# Designing a minibinder for a bacterial DUF3718 domain-containing protein

The target was a DUF3718 domain-containing protein from bacteria.

Target sequence: MKIQHAFAALTLGCLSLGATAAMSPDVENKLIAVCKTGLSDSQVQFLSTMKEHRINETRVFPRLVCNGETFYDFAVSNGSNRTAERIARYLPGKVTIKDLAMNHADEMLYVEFDK

Starting minibinder: PSPEELLKLYFSDAELRVLPADSEEYSFIVKKLAKEPDFINSDPMLEFIRIFREENAEEIARAAQ

The two are predicted to dock like this:
Amino acid sequence: MKIQHAFAALTLGCLSLGATAAMSPDVENKLIAVCKTGLSDSQVQFLSTMKEHRINETRVFPRLVCNGETFYDFAVSNGSNRTAERIARYLPGKVTIKDLAMNHADEMLYVEFDK
Amino acid sequence: PSPEELLKLYFSDAELRVLPADSEEYSFIVKKLAKEPDFINSDPMLEFIRIFREENAEEIARAAQ
Repeated sequence: MKIQHAFAALTLGCLSLGATAAMSPDVENKLIAVCKTGLSDSQVQFLSTMKEHRINETRVFPRLVCNGETFYDFAVSNGSNRTAERIARYLPGKVTIKDLAMNHADEMLYVEFDK
Repeated sequence: PSPEELLKLYFSDAELRVLPADSEEYSFIVKKLAKEPDFINSDPMLEFIRIFREENAEEIARAAQ
């Protein structure tokens, strides 16, 4: 009946391991490159990165979390104000990580990297 | 050609006076062109030039005097 009853035979290997939302290394590297555009206020770097990696800004920017901050907040906190302004163009209003996590947790794109 | 010579092919003297030499933007462009001279013709570079001219039109006009 409960997952606990199947625990001894079936649940050990089937439910938790194959369903982990592990990001491919290639996708992770692309998203890290996107995050790193928040470290400088260069429009050329921003435009070049999005073109090179074929980033869909409308899908990526609202969902991207860089070292625990939304991509927008990451850019602002690093002083990249022109970059933050460009990011904001793709955001659907005032959406916090908390709001997204409550309704669309499996859609968030989390990356961690050394600056 | 040097990154500075490449920039002179695409930017007027007035425009180069508006694009400050010690900015993070200028620094990135110069470093990129040193490694990849053909980047000057890339879509990202051409889009930047368009945006730069639109956003800085008054400053460029003033620098042209």

All structures and binding effects described here were predicted by evaluating computer-generated interfaces, and none was measured.

## Step 1: F48L

We begin in the binder's fifth helix, with the replacement F48L. The modelled interface deteriorated sharply. In the starting design, our first parent, the phenylalanine ring lay against the target's Q43 and V44. With leucine there, the binder could not be placed reliably, so we had no new contacts to inspect. Leucine is also hydrophobic, which suggested that the size or flat shape of the ring mattered. We kept F48.

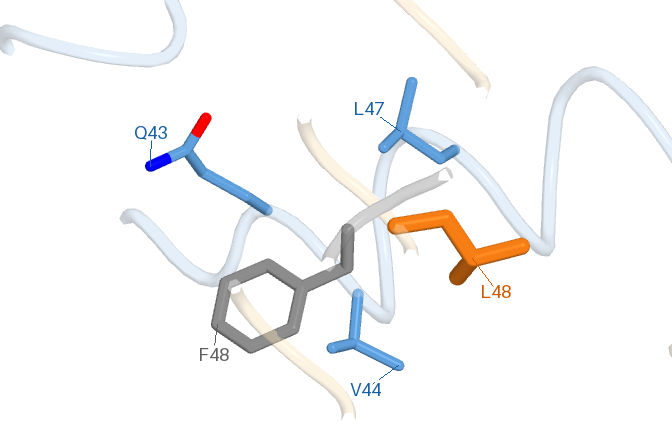
The binder's F48L replacement beside target Q43, V44 and L47, with the old side chain in gray, the new one in orange and target residues in blue. The close-ups each come from a single predicted structure, whose polar contacts are dashed; the text goes by what most predictions agree on, which may be fewer bonds.

## Step 2: F48M

At the same position, F48M had a strongly negative predicted effect. Methionine still reached the target's V44, but it lost the contact that phenylalanine had made with Q43. A slim, flexible chain probably could not cover the surface as a broad, rigid ring did. The starting design remained the parent.

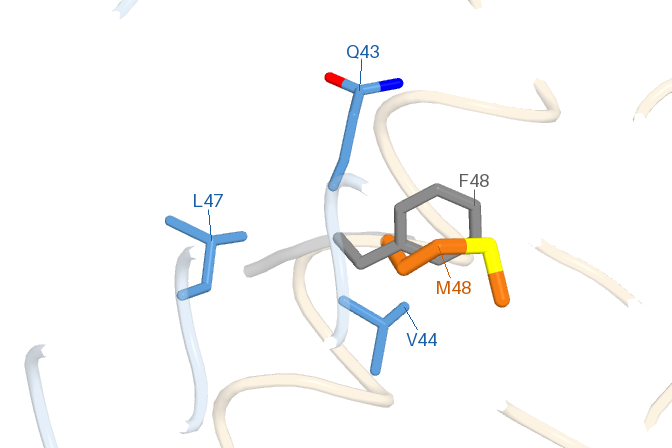
F48M on the binder, shown with target residues Q43, V44 and L47.

## Step 3: F28S

Moving to the binder's third helix, F28S left the modelled interface essentially unchanged. Phenylalanine had rested against the target's V44 and Q45. The much smaller serine gave up that packing and formed a hydrogen bond with the target's S42. One reading is that the polar gain roughly paid for the lost surface, so this site could use either kind of chemistry. With no clear advantage, the replacement was not carried forward.

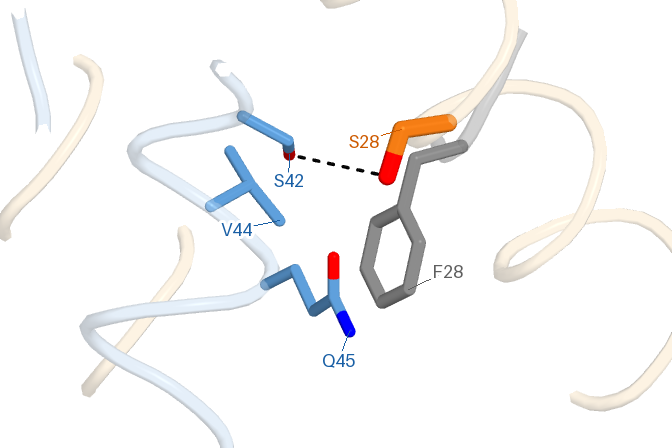
A close view of F28S, with the target's S42, V44 and Q45.

## Step 4: F39W

With F39W, in the binder's fourth helix, the modelled interface deteriorated. The parent's phenylalanine touched both V44 and S48 of the target, whereas tryptophan touched only V44. The binder's F28 picked up a contact with target S48, but that evidently did not make up the difference. The larger double ring may have fitted this space less well, and F39 stayed.

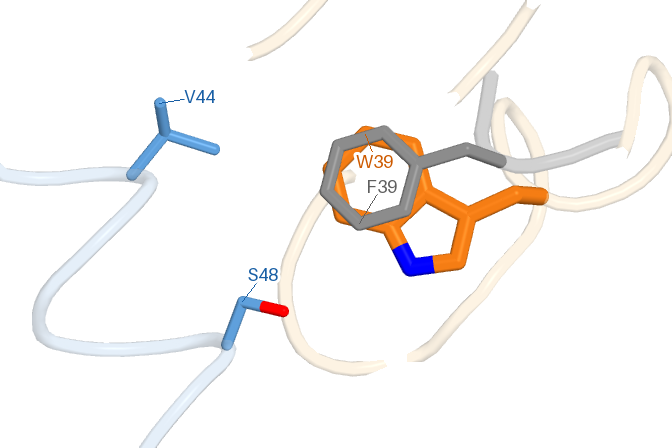
Binder position 39 in the F39W replacement, alongside target V44 and S48.

## Step 5: E25T

Next came E25T, in the third helix, and its predicted effect was strongly negative. Consider what this glutamate had been doing. It lay along the target's S42, Q43 and V44, hydrogen-bonding to S42 and to the backbone of Q43 and V44. This is where a target loop runs into a helix, and the exposed backbone NH groups at the start of a helix generally suit a carboxylate.

The threonine variant gave no dependable binding arrangement. Short and uncharged, threonine presumably could not reproduce that network. The parent kept its glutamate.

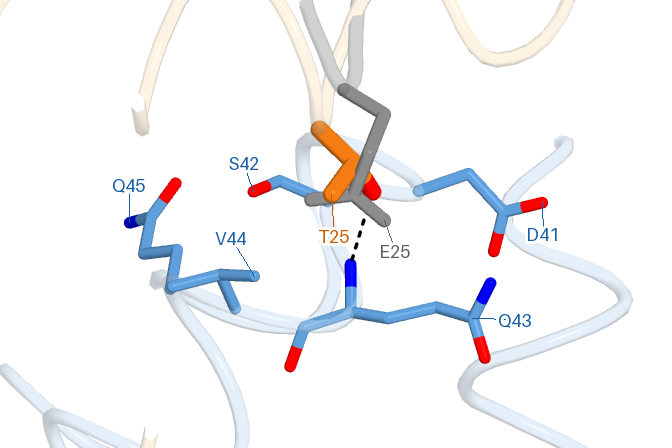
E25T next to the target stretch D41, S42, Q43, V44 and Q45.

## Step 6: F39Y

Back in the fourth helix, F39Y caused a large deterioration of the modelled interface. Phenylalanine had sat against the target's V44 and S48, but with tyrosine the prediction did not settle on a position for the binder. The only chemical difference is a hydroxyl group at the tip of the ring. Taken with the tryptophan result, this suggested a site with little tolerance for extra bulk or polarity. F39 was retained.

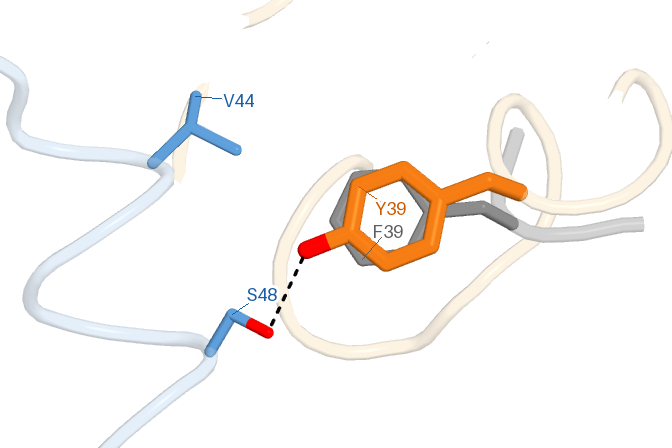
The F39Y replacement, drawn with V44 and S48 of the target.

## Step 7: F28Y

In the third helix, F28Y improved the modelled interface. Tyrosine preserved the ring's contacts with the target's V44 and Q45 and also touched the target's S42. Elsewhere, the binder's M45 came into contact with target V44.

Recall that serine at this position had reached the target's S42 while giving up the ring's packing. Tyrosine engaged both areas, which may explain its advantage, although its contact with S42 was packing and no hydrogen bond appeared. The F28Y design became the parent.

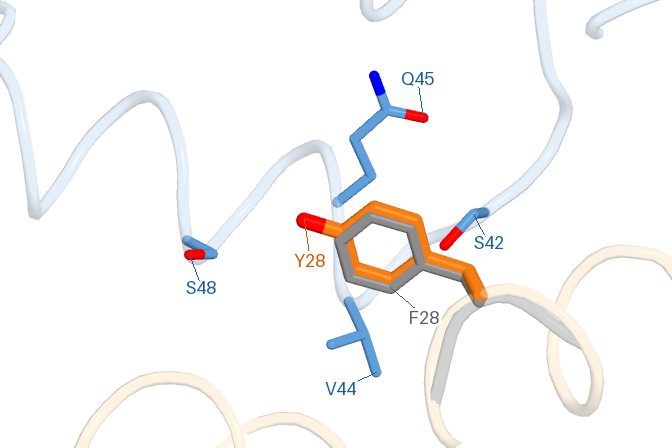
F28Y on the binder, with target residues S42, V44, Q45 and S48.

## Step 8: V30A

Along the same helix, V30A had a neutral predicted effect. Neither valine nor alanine made a lasting contact with the target. The binder's M45 lost its contact with target V44 at no evident cost, so that interaction was probably not what made the parent better. We continued with V30.

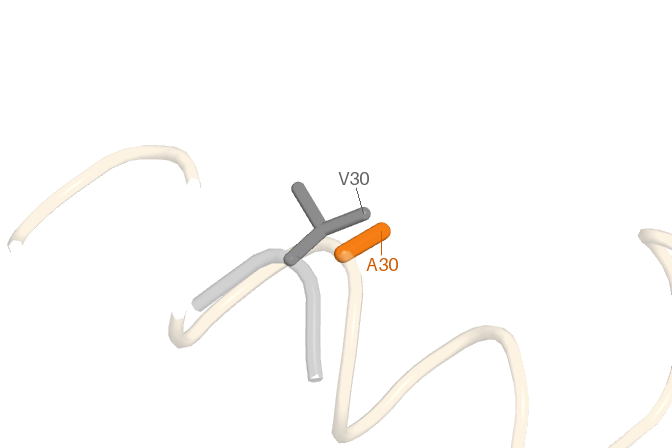
A close-up of V30A, with no target residue near enough to be drawn.

## Step 9: P44F

The modelled interface deteriorated greatly with P44F, near the start of the binder's fifth helix. Proline had nestled against the target's L47, S48 and K51. Phenylalanine touched the target's V44, L47 and S48 instead, and the binder shifted.

In the new position, binder E24 hydrogen-bonded to target S42, while binder F48 reached target L47 and made a backbone hydrogen bond with target Q43. However, binder E25 lost all contact with target S42, along with its hydrogen bond to the backbone of target Q43. The bulky ring seems to have pushed the binder out of register, trading an important network for less useful contacts. P44 stayed in the parent.

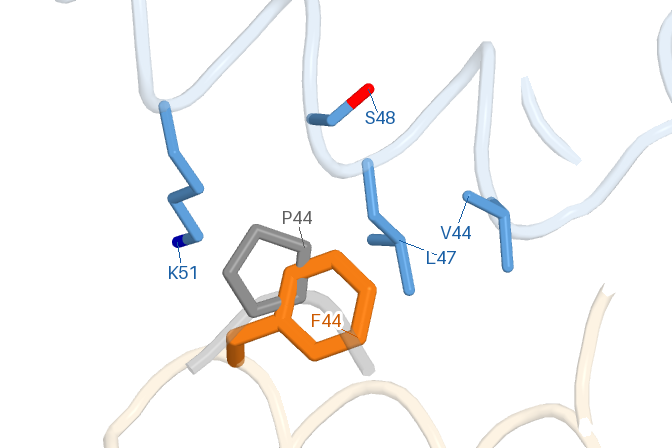
P44F among the target's V44, L47, S48 and K51.

## Step 10: Y10Q

Over in the binder's first helix, Y10Q had a positive predicted effect. Neither the old side chain nor the new one touched the target consistently, so the contact changes all lay elsewhere. Binder D22, in a loop, gained a salt bridge with target R82. Meanwhile, binder M45 lost its contact with target V44, and target R86 lost both its packing with binder I51 and its salt bridge with binder E55.

The replacement may have acted through the binder's own fold, but this mixture of gains and losses did not establish a cause. Y10Q joined F28Y in the new parent.

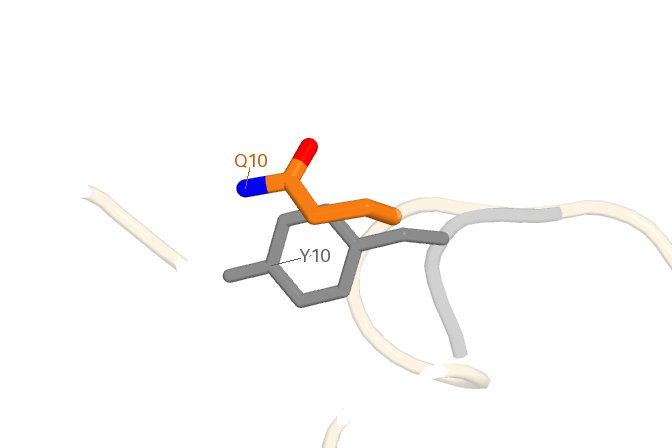
The binder's Y10Q replacement, too far from the target for any of its residues to be shown.

## Step 11: F48I

We returned to the fifth helix with F48I, and the predicted effect was heavily negative. The parent's ring had covered the target's Q43 and V44, while the isoleucine variant yielded no trustworthy placement. Isoleucine branches close to the backbone and lacks a flat face, so it probably fell short of the surface that phenylalanine reached. The parent was unchanged.

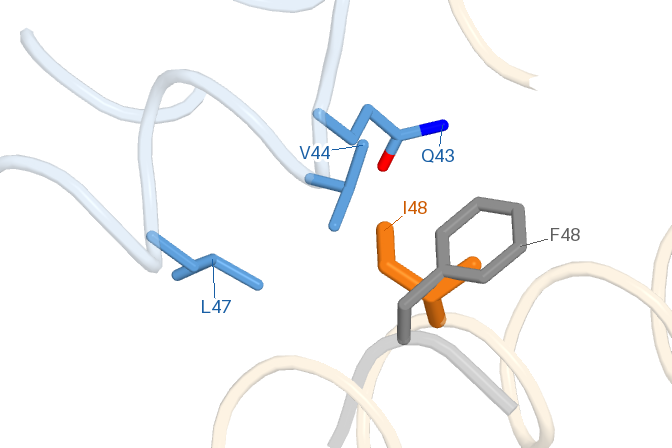
F48I, viewed with Q43, V44 and L47 of the target.

## Step 12: F48V

F48V, at that same site, made the modelled interface deteriorate severely. Here too the binder's position became uncertain, leaving no reliable counterpart to the ring's contacts with target Q43 and V44. Leucine, methionine, isoleucine and valine had now all fared much worse than phenylalanine. We could infer that hydrophobicity alone was insufficient and that the site preferred the dimensions of the ring, which we kept.

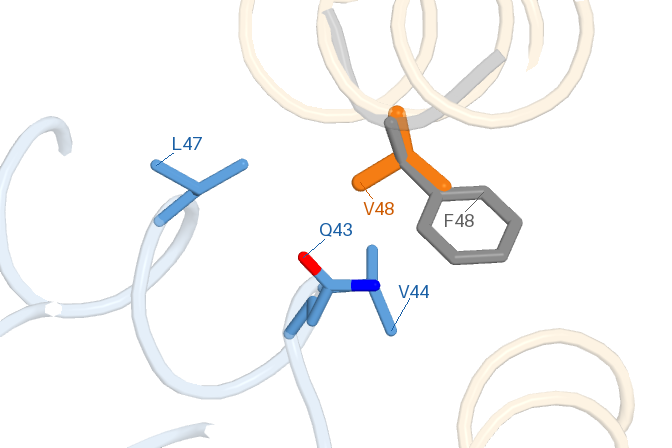
Target residues Q43, V44 and L47 beside the binder's F48V replacement.

## Step 13: P20K

With P20K, in the binder's second helix, the modelled interface improved. Neither proline nor lysine had a persistent contact with the target, and no contacts were gained or lost elsewhere, so the contacts did not explain this result. Lysine frees the backbone from proline's constraint and adds a positive charge to an acidic binder, but a role for either was conjecture. The new parent carried P20K together with Y10Q and F28Y.

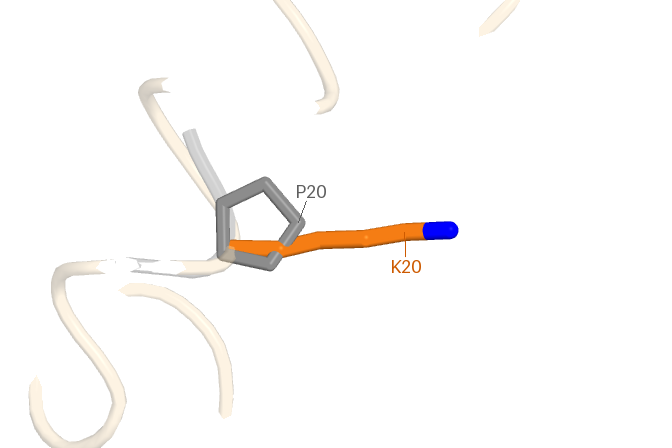
P20K in close-up, with no target residues within drawing range.

## Step 14: E25Y

For E25Y, in the third helix, the predicted effect was negative by a wide margin. The glutamate had hydrogen-bonded to the target's S42 and to the backbone of Q43 and V44, and with tyrosine no convincing complex emerged. A small hydroxyl-bearing residue and a large one had now both fared badly here. That pointed to a need for glutamate's charged tip at the right distance, and E25 was retained.

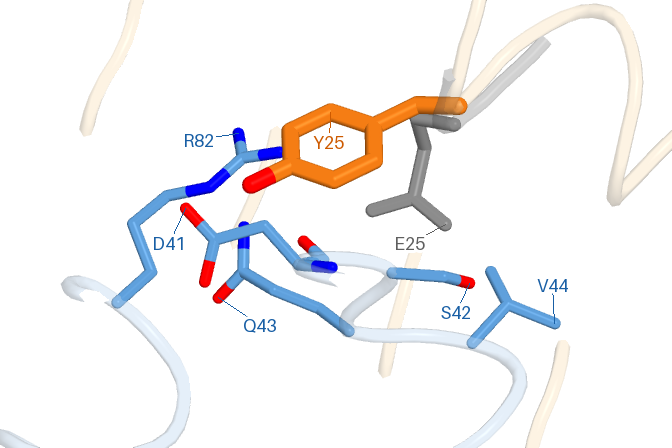
The E25Y variant laid onto the parent's pose, with target D41, S42, Q43, V44 and R82.

## Step 15: K31N

Farther along the third helix, K31N made no appreciable difference to the modelled interface. Lysine had no regular partner on the target, and asparagine found none. The positive charge at this position therefore seemed to matter little for predicted binding. The parent kept K31.

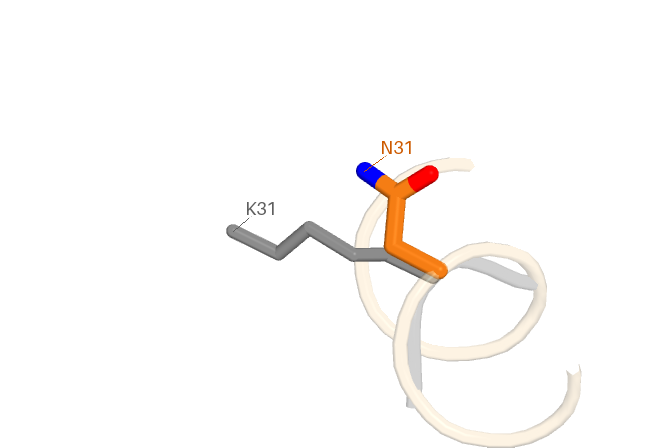
A view of K31N, where no target residue lies close enough to appear.

## Step 16: K8R

The predicted effect of K8R, in the first helix, was neutral. Both side chains are long and positively charged, and neither engaged the target in a sustained way. A conservative exchange outside the contact surface plausibly left little to change, and it was not adopted.

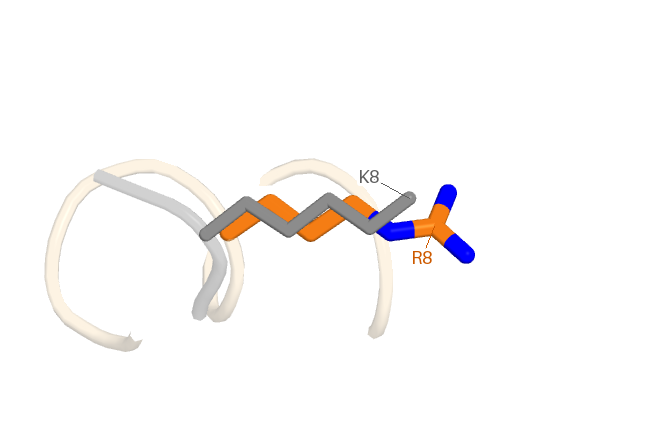
K8R on the binder, with no nearby target residue to display.

## Step 17: V30A

V30A came up again, now in a parent that also carried Y10Q and P20K, and the modelled interface held steady. As before, neither side chain at this third-helix position maintained contact with the target. The similar result in both backgrounds suggested that valine's extra bulk contributed little to predicted binding. V30 remained.

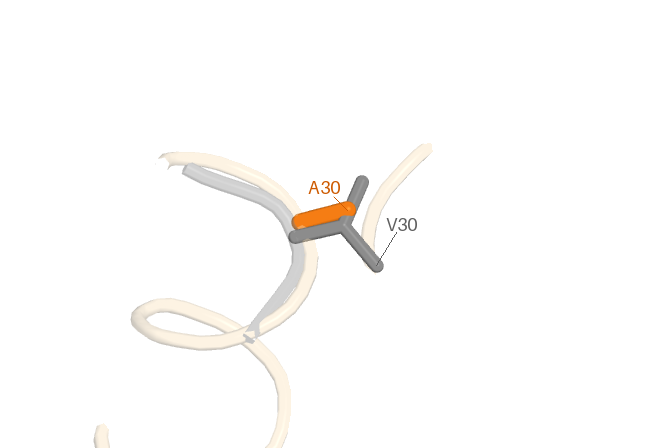
V30A in this parent, with the target too distant to be drawn.

## Step 18: E47D

In the fifth helix, E47D left the modelled interface about where it was. Glutamate had leaned against the target's L47, whereas aspartate, shorter by a methylene group, only grazed it. Binder E24 also came close to target D41, bringing like charges together. Neither change carried a clear cost, so the contact with L47 was probably a minor contributor. We stayed with E47.

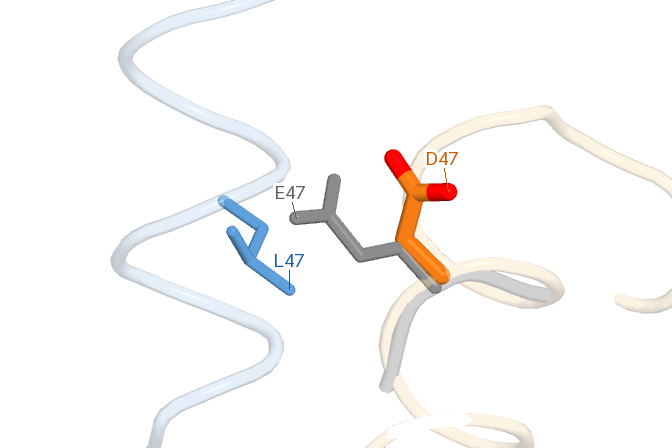
The binder's E47D replacement beside target L47.

## Step 19: F39Y

F39Y was tried on the current parent, and its predicted effect was strongly negative. This time there were contacts to examine. Tyrosine still lay against the target's V44, and it exchanged phenylalanine's packing against target S48 for a hydrogen bond. Elsewhere, binder D43 lost its salt bridge with target K51, and binder E24 approached the similarly charged target D41.

Making room for the hydroxyl may have disturbed the surrounding fit, a reading consistent with the earlier tyrosine and tryptophan results. A new hydrogen bond was no guarantee of a better design, and F39 was kept.

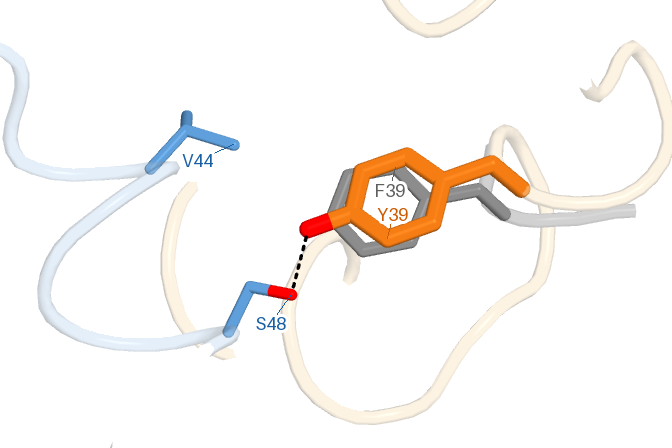
F39Y in this parent, shown with the target's V44 and S48.

## The resulting design

The best design was the parent established in step 13, carrying Y10Q, P20K and F28Y. Its modelled interface was greatly improved over the start and was predicted with confidence.

Final sequence: PSPEELLKLQFSDAELRVLKADSEEYSYIVKKLAKEPDFINSDPMLEFIRIFREENAEEIARAAQ

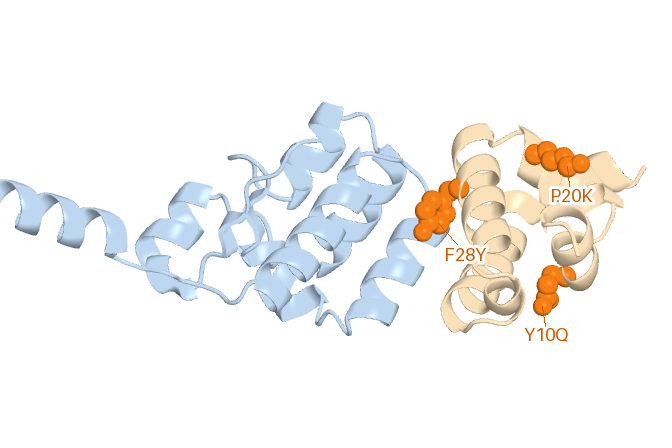
The whole final complex, with the target in pale blue, the binder in pale orange and the side chains that differ from the start as orange spheres.

## What the target wants from a binder

The predictions favored a close hydrophobic fit around the target's V44, which was touched by the binder's E25, Y28, I29, F39 and F48. They preferred phenylalanine at binder position 48 to every aliphatic alternative tried, and at position 39 to both tyrosine and tryptophan. Position 28 was more forgiving and did best with tyrosine, spanning the target's S42, V44 and Q45.

Beside that cluster, they favored glutamate at binder position 25, bonded to the target's S42 and the backbone of Q43 and V44. They also preferred compact proline at binder position 44, against the target's L47, S48 and K51. Around the edge, binder D22 and D43 formed salt bridges with target R82 and K51, and binder E24 and E55 hydrogen-bonded to the target's D41 backbone and Q43, respectively. None of these edge residues was replaced, so their individual worth remained untested.

Binder positions 8, 30, 31 and 47 tolerated the replacements tried, while Q10 and K20 were favored without any steady contact with the target. Above all, the predictions argued against giving up the binder's carboxylate at 25 or its ring at 48, and against enlarging its side chains at 39 or 44, even when doing so created new contacts.